A binder for the DUF4258 domain-containing protein from Burkholderiales faced a chemically mixed site. Aromatic rings on adjacent strands lay among acidic side chains and exposed backbone, with basic residues on nearby helices. Covering the rings with nonpolar surface risked stripping water from the polar groups beside them without supplying new partners.

Target sequence: MNDANMLRIIRDLAKKTENVFIESHAKKRMRQRNITRTQVYACLLKGVIDESAHENIRGNWKCTLRHHHAGDLIRVTAAIEKDDNGDWIAVVTVF

Starting nanobody (VHH) sequence: QVQLQESGGGLVQAGGSLRLSCAASERGRFPFSMGWFRQGPGKEREFAAAIDPNGDSIYYADSVKGRFTISRDNDKNTVYLQMNSLKPDDTAVYYCAALRRGVSALYFTESNIQYWGQGTQVTVSS

In silico complex, binder last:
């Protein structure tokens, strides 16, 4: 999967926040860095590739997006996950 | 293969409180909108409360609004229903449910349910 397709899929999925699942580690980082869910969603919807799409050992595609939101630079590492009910976004970490 | 297991039901006096829990058997992530239906004696099953996967959107039936609070802990894949100021009319079997993935908690209807719990009895005595 190339970066352009990865970004398109992420943006389509993130239009509905019920397709986005923020993992425990990402939640911890959000508290530590005072990053809001609004900023994370904005990064998924409007961000640009910061670390290129790559497939992990489990076959799931990951990338890192970056976005300036309200003066803050936000980076989100997201994976596209698949199950019998369709695709969804796992937010793995933020920084 | 996902199982939803309710707990916390029982007998309580009117005006009292109970907290229901519903744990999904999935060890990993459980990215589903979840919520509760209830069915009183001789009544149709009705919506009570629903919550999206990250807690951004929460919906209540008018009959429970202000008295019931839904929440979730995604580290435990568990949804909770805190029930305060209980009335005899709240007597029902409470069913935990999860929507098909990608469906908003706003559309928490039986036709959209992917997983059902077995139900837990709540009885409110006067």
């Amino acid at each position: 999967m190339n970066d352009a397709n990865m970004l398109r899929i992420i943006r389509d999925l993130a239009k509905k926040t019920e397709n986005v699942f923020i993992e425990s580690h990402a939640k911890k980082r959000m508290r530590q860095r005072n990053i809001t869910r609004t900023q994370v969603y904005a990064c998924l919807l409007k961000g640009v590739i910061d670390e290129s799409a790559h497939e992990n050992i489990r076959g799931n595609w990951k990338c890192t997006l970056r976005h300036h939101h309200a003066g803050d630079l936000i980076r989100v590492t997201a994976a596209i996950e698949k199950d019998d009910n369709g695709d969804w976004i796992a937010v793995v970490t933020v920084f | 293969q996902v199982q939803l297991q309710e707990s916390g039901g029982g007998l309580v006096q009117a005006g009292g409180s109970l907290r229901l829990s519903c744990a999904a058997s999935e060890r990993g992530r459980f990215p589903f909108s979840m919520g509760w239906f209830r069915q009183g004696p001789g009544k149709e099953r009705e919506f009570a409360a629903a919550i999206d996967p990250n807690g951004d959107s929460i919906y209540y039936a008018d009959s429970v609004k202000g008295r019931f609070t839904i929440s979730r802990d995604n580290d435990k894949n568990t949804v909770y229903l805190q029930m305060n100021s209980l009335k005899p009319d709240d007597t029902a079997v409470y069913y935990c449910a999860a929507l098909r993935r990608g469906v908003s908690a706003l559309y928490f209807t039986e036709s959209n349910i992917q997983y059902w719990g077995q139900g837990t009895q709540v009885t409110v005595s006067s």

All structures and binding changes described here were computed, and none was measured in the laboratory. Residues were numbered sequentially along each chain, without an antibody numbering scheme. Every substitution was in the binder, and each mutant was built on and compared with the baseline, the best design up to that point.

## Mutant 1: N54R and V103R

N54, in CDR2, hydrogen-bonded to the backbone of target V20 and I22 and to Y41, and lay against I22. V103, in CDR3, only grazed target E18. Replacing both with arginine gave a predicted loss of affinity. No reliable bound structure emerged. Arginine may have been too long for the backbone site at position 54, although V103R could also have contributed.

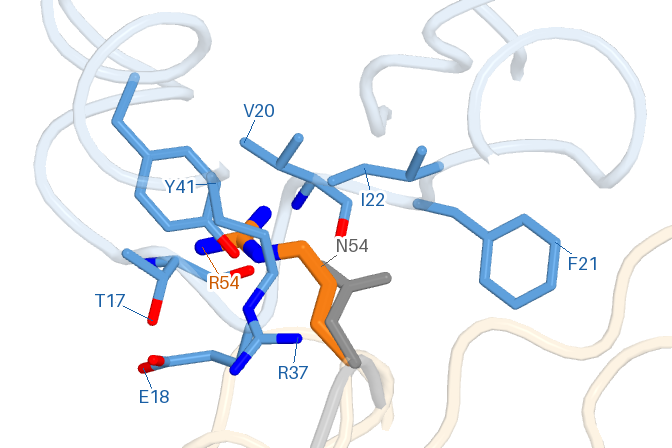
N54R, overlaid on the baseline pose near target V20, I22 and Y41, with the old side chain gray, the new one orange and target residues blue. Only one of the repeated predictions is pictured each time, with dashes for its possible hydrogen bonds; the text follows the consensus of the predictions, so the two can differ.

## Mutant 2: N54D

N54D exchanged the same backbone-binding amide for a carboxylate. Its effect on binding was evaluated, and the prediction was unfavorable. The complex could not be modelled with confidence. Aspartate matches asparagine in size but cannot donate a side-chain hydrogen bond, which suggested that the target backbone needed a neutral amide here.

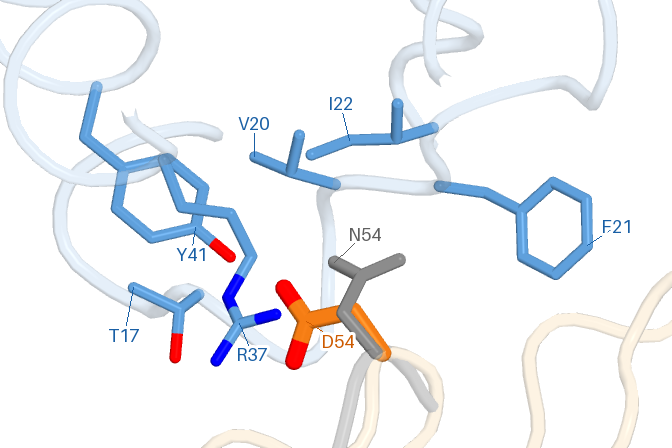
N54D, overlaid on the baseline pose near target V20, I22 and Y41.

## Mutant 3: S57K

S57, in CDR2, had no consistent contact with the target. S57K was predicted to be an improvement and became the baseline. The lysine hydrogen-bonded to target T17, while binder R29 gained packing against E81 and binder R101 a bond to the N85 backbone. Its length probably let it reach a helix that serine could not.

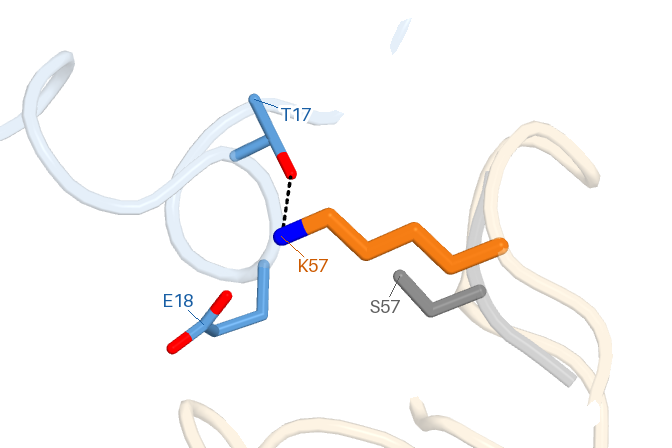
S57K beside target T17 and E18.

## Mutant 4: R101T

R101, in CDR3, formed a salt bridge with target D83, rested against D83, N85 and W88, and bonded to the backbone of N85 and G86. As I read the prediction, R101T was a large loss for binding. No dependable pose remained. Threonine presumably lacked both the reach and the charge to engage this acidic loop.

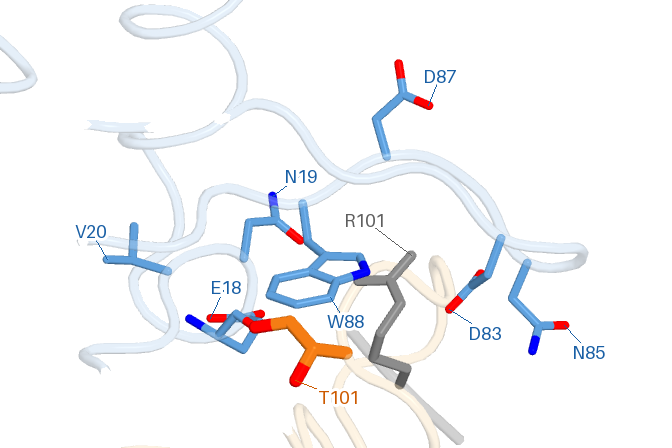
R101T near target D83, N85 and W88.

## Mutant 5: R29L

R29, in CDR1, paired with target E23 and E81 and lay against F21 and W88, though it also approached the like-charged R58. With R29L, predicted affinity fell sharply. The binder could not be placed reliably. Leucine could in principle cover the rings, but it would leave two carboxylates without their positive partner, a plausible cause of the loss.

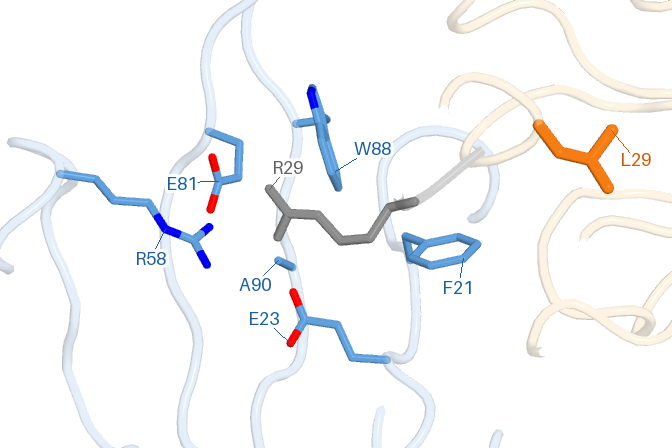
R29L, overlaid on the baseline pose near target F21, E23, E81 and W88.

## Mutant 6: G55A and G102S

G55, in CDR2, brushed target R37, and G102, in CDR3, brushed E18 and N19. When G55A and G102S were evaluated together, the computed verdict was strongly unfavorable. No trustworthy pose was found, and such faint contacts did not explain the result. Either glycine may have permitted a loop conformation that a side chain would strain.

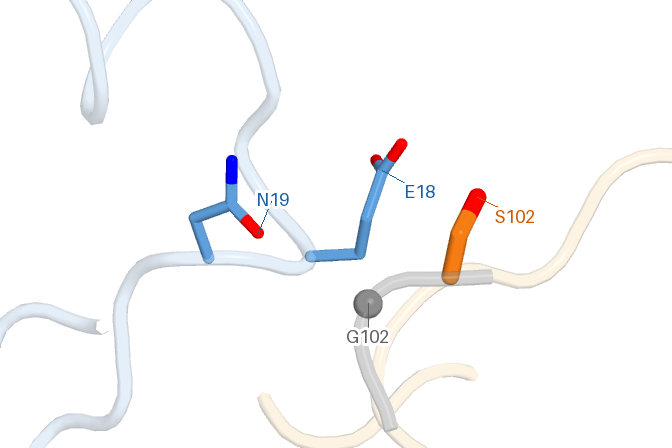
G102S, overlaid on the baseline pose near target E18 and N19.

## Mutant 7: P31T

P31, in CDR1, sat against target F21 and W88. P31T was predicted to be a major setback. Threonine still touched both rings. Elsewhere, binder F32 gained contact with target N85, and binder K57 and S104 with E18, while binder R29 moved away from R58 and lost its packing on E81. These changes did not account for so large a loss. Proline's rigid, nonpolar ring may have suited the aromatic surface better than a hydroxyl-bearing side chain.

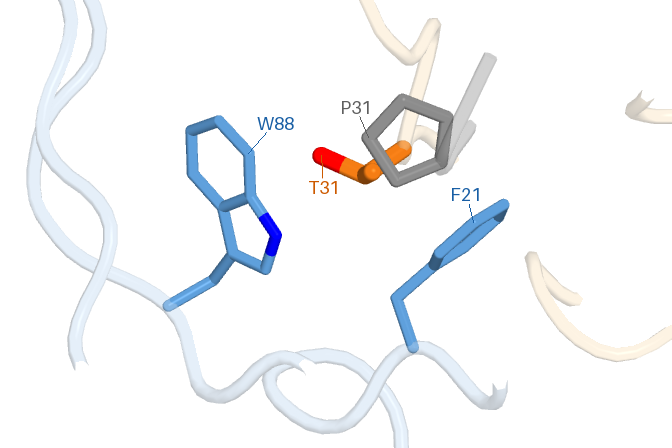
P31T against target F21 and W88.

## Mutant 8: P53A and D56G

In CDR2, P53 lay against target E18 and F21, while D56 met R37 and hydrogen-bonded to Y41. In my reading of the model, P53A with D56G was a severe loss for binding. The pose became uncertain. Both substitutions removed contacting atoms and could have loosened the loop, but their effects could not be separated.

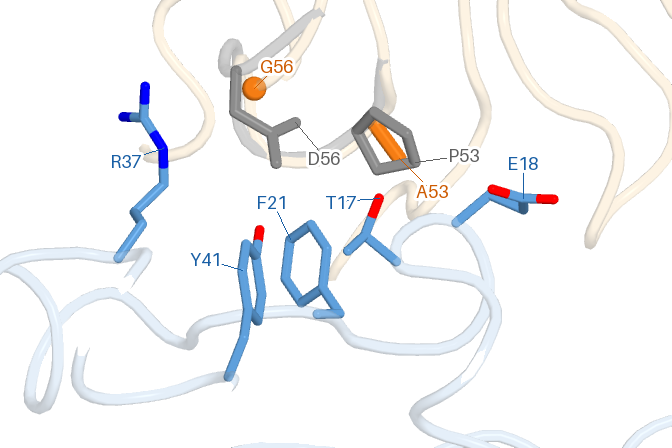
P53A and D56G, overlaid on the baseline pose near target E18, F21, R37 and Y41.

## Mutant 9: P53Y and N54Q

This mutant enlarged P53, next to target E18 and F21, and lengthened N54, whose partners included V20, I22, R37 and Y41. P53Y with N54Q brought a steep drop in predicted affinity. No convincing complex was obtained. Glutamine's extra methylene may have carried the amide past its backbone partners, or tyrosine may have crowded the site.

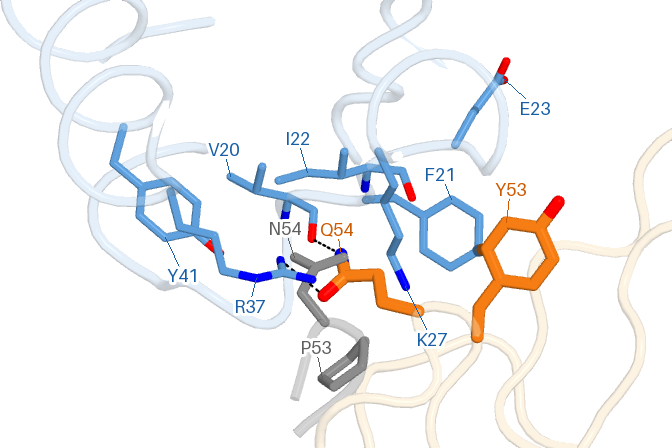
P53Y and N54Q near target V20, F21, I22 and Y41.

## Mutant 10: P53L and Q114A

P53 contacted target E18 and F21, whereas Q114, in CDR3, scarcely reached N85. The effect of P53L with Q114A was evaluated, and the prediction was strongly favorable, making this the baseline. L53 kept both partners, and A114 remained marginal. Binder F32 now lay against target N85, binder Y115 hydrogen-bonded to it, and binder N54 gained a backbone hydrogen bond with K27. The bonds from binder N54 and D56 to Y41, and from R101 to the N85 backbone, were lost. Leucine may have fitted better against F21, but neither substitution was tested alone.

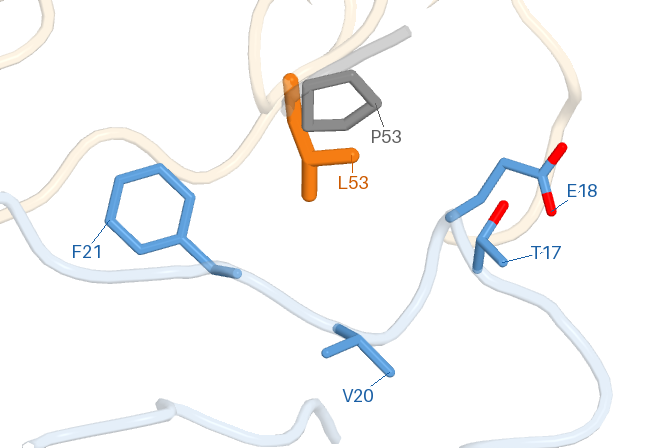
P53L beside target E18 and F21.

## Mutant 11: F32T and L53I

F32, in CDR1, rested on target N85, and L53 on E18 and F21. F32T with L53I was expected to be a substantial setback. T32 hardly reached N85, and I53 kept only F21. Binder Y115 traded its hydrogen bond to N85 for packing, while binder L99 and R101 gained backbone bonds with that residue. Thinner packing at either substituted position could have been responsible.

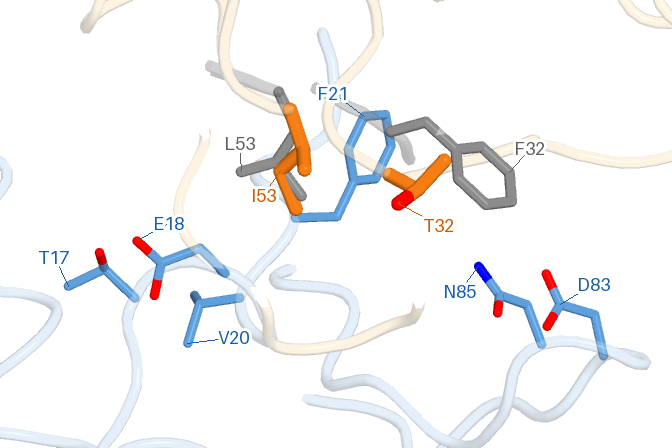
L53I and F32T near target E18, F21 and N85.

## Mutant 12: L53W and S104V

L53 and the CDR3 residue S104 both touched target E18, with L53 also meeting F21. I took the prediction for L53W with S104V as a heavy loss for binding. It yielded no credible pose. The indole may have been too bulky, or valine ill suited to a neighboring carboxylate.

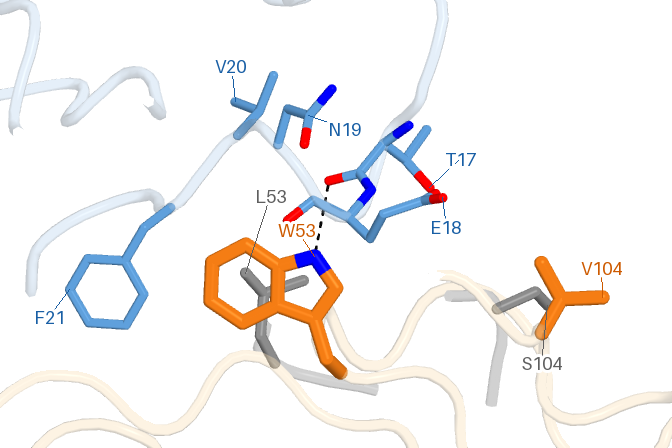
L53W and S104V near target E18 and F21.

## Mutant 13: F32Y

F32Y added a hydroxyl to the ring that lay against target N85. Predicted affinity was about level, and the baseline stood. Y32 kept the packing and hydrogen-bonded to target D83 and N85. The new bonds may only have repaid the cost of removing water from these polar groups.

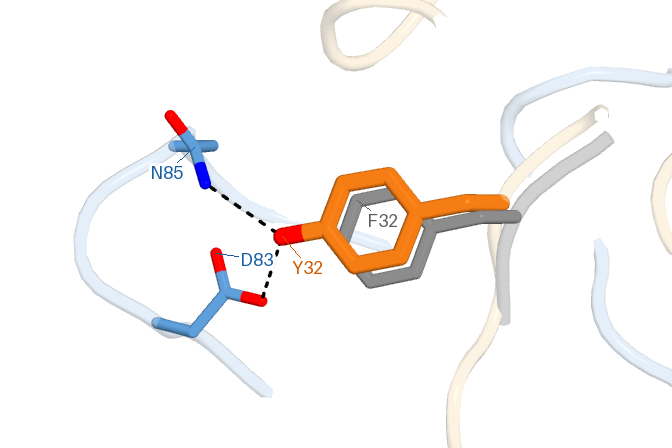
F32Y beside target D83 and N85.

## Mutant 14: R101G

R101 still paired with target D83 and lay against N85 and W88. R101G was assessed for its effect on binding, and the computed call was highly unfavorable. The binder had no well-defined placement. As with threonine, losing the long cationic side chain was the likely cause.

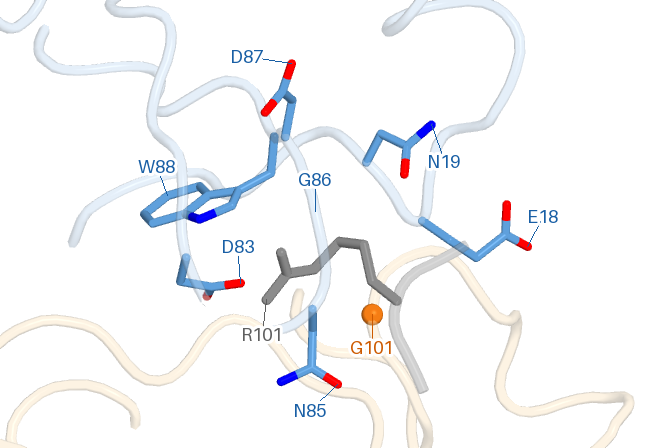
R101G, overlaid on the baseline pose near target D83, N85 and W88.

## Mutant 15: S104T and Y115H

In CDR3, S104 touched target E18 and Y115 hydrogen-bonded to N85. S104T with Y115H was likely a serious setback, according to the model. T104 stayed against E18, but the shorter H115 only skimmed N85. The lost hydrogen bond offered one explanation, though threonine's added methyl group could not be excluded.

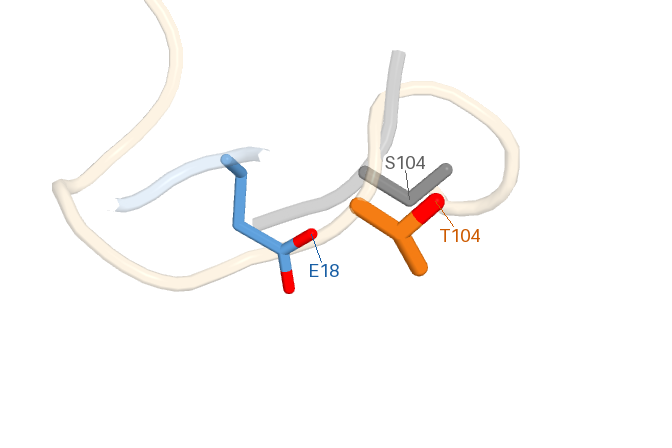
S104T beside target E18.

## Mutant 16: S104Y

S104Y replaced the small serine against target E18 with an aromatic ring. As I saw it, the prediction was a large loss for binding. Despite its size, Y104 made only glancing contact with E18. The position probably had little room, a reading consistent with the paired mutants carrying valine or threonine there.

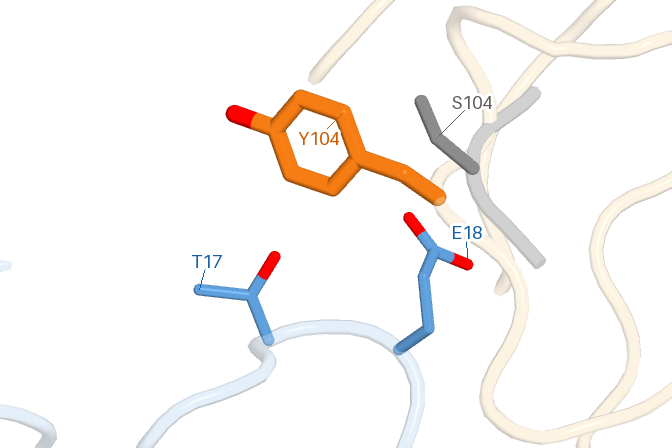
S104Y near target T17 and E18.

## Mutant 17: R29K and F32Y

R29 bridged target E23 and E81 and lay against them and against F21 and W88, while F32 rested on N85. R29K with F32Y gave a predicted gain in affinity and became the baseline. K29 kept both salt bridges and the packing on F21 and E23, but no longer packed against E81 or W88. Y32 again bonded to D83 and N85. Since F32Y alone had been neutral, the gain pointed to lysine, at least alongside Y32. Its compact charged group may have fitted the two glutamates better, although the contacts did not establish this.

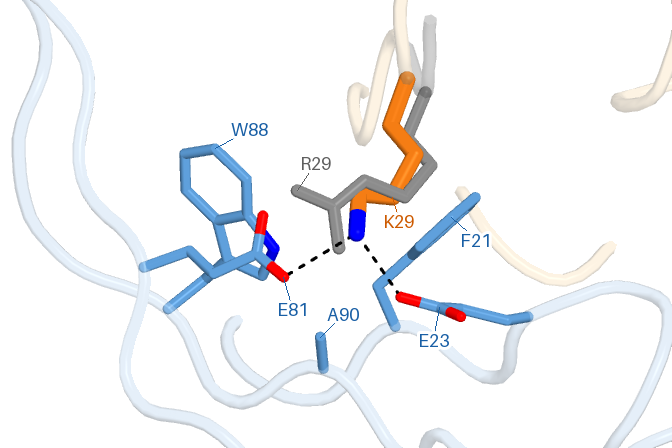
R29K near target F21, E23, E81 and W88.

## Mutant 18: P31W and R101W

P31 lay against target F21 and W88, and R101 paired with D83 while contacting N85, G86 and W88. P31W with R101W was evaluated, and the predicted effect was very unfavorable. No reliable pose resulted. Tryptophan could not replace the salt bridge, and either indole may have crowded the target's rings.

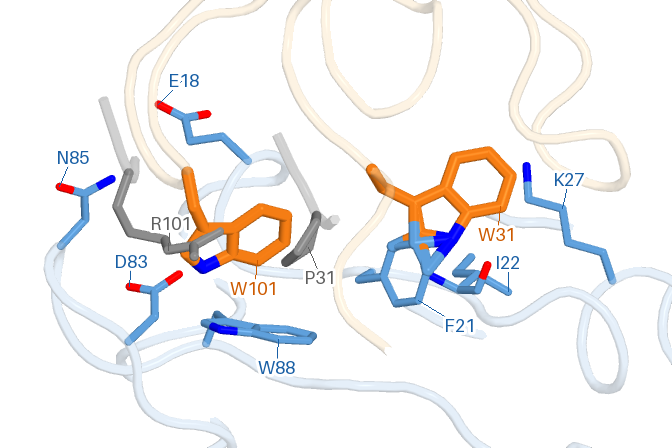
P31W and R101W near target F21, D83, N85 and W88.

## Requirements of the site

The best design overall was mutant 17, which carried R29K, F32Y, P53L, S57K and Q114A. Its interface was modelled with confidence, and it was predicted to bind far better than the starting nanobody.

Final sequence: QVQLQESGGGLVQAGGSLRLSCAASERGKFPYSMGWFRQGPGKEREFAAAIDLNGDKIYYADSVKGRFTISRDNDKNTVYLQMNSLKPDDTAVYYCAALRRGVSALYFTESNIAYWGQGTQVTVSS

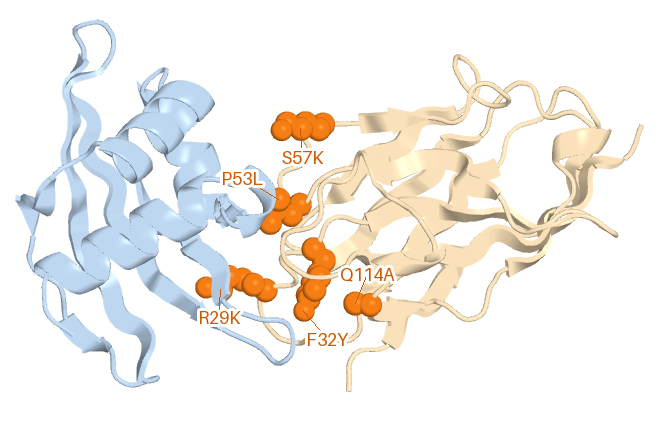
The final complex, with the target pale blue, the binder pale orange and side chains that differ from the start shown as orange spheres.

The predictions favored long cationic side chains facing the target's acids: lysine or arginine at binder position 29 for E23 and E81, and arginine at 101 for D83. They favored proline at 31 against target F21 and W88, asparagine at 54 for the V20 and I22 backbone, lysine at 57 to reach T17, and a small serine at 104 beside E18. Leucine at 53, alanine at 114, and phenylalanine or tyrosine at 32 with tyrosine at 115 around target N85 were also favored, though that evidence came mostly from paired substitutions. Binder D56 paired with target R37, and the untested framework residues N74 and D75 contacted F21 and S24.

The predictions disfavored removing either positive charge at 29 or 101, placing a charge at 54, and adding bulk at 104. Less certainly, they argued against large aromatics at 31 and 53 and against replacing both glycines at 55 and 102. Overall, they favored matched charge and close fit over larger side chains or simply more hydrogen bonds.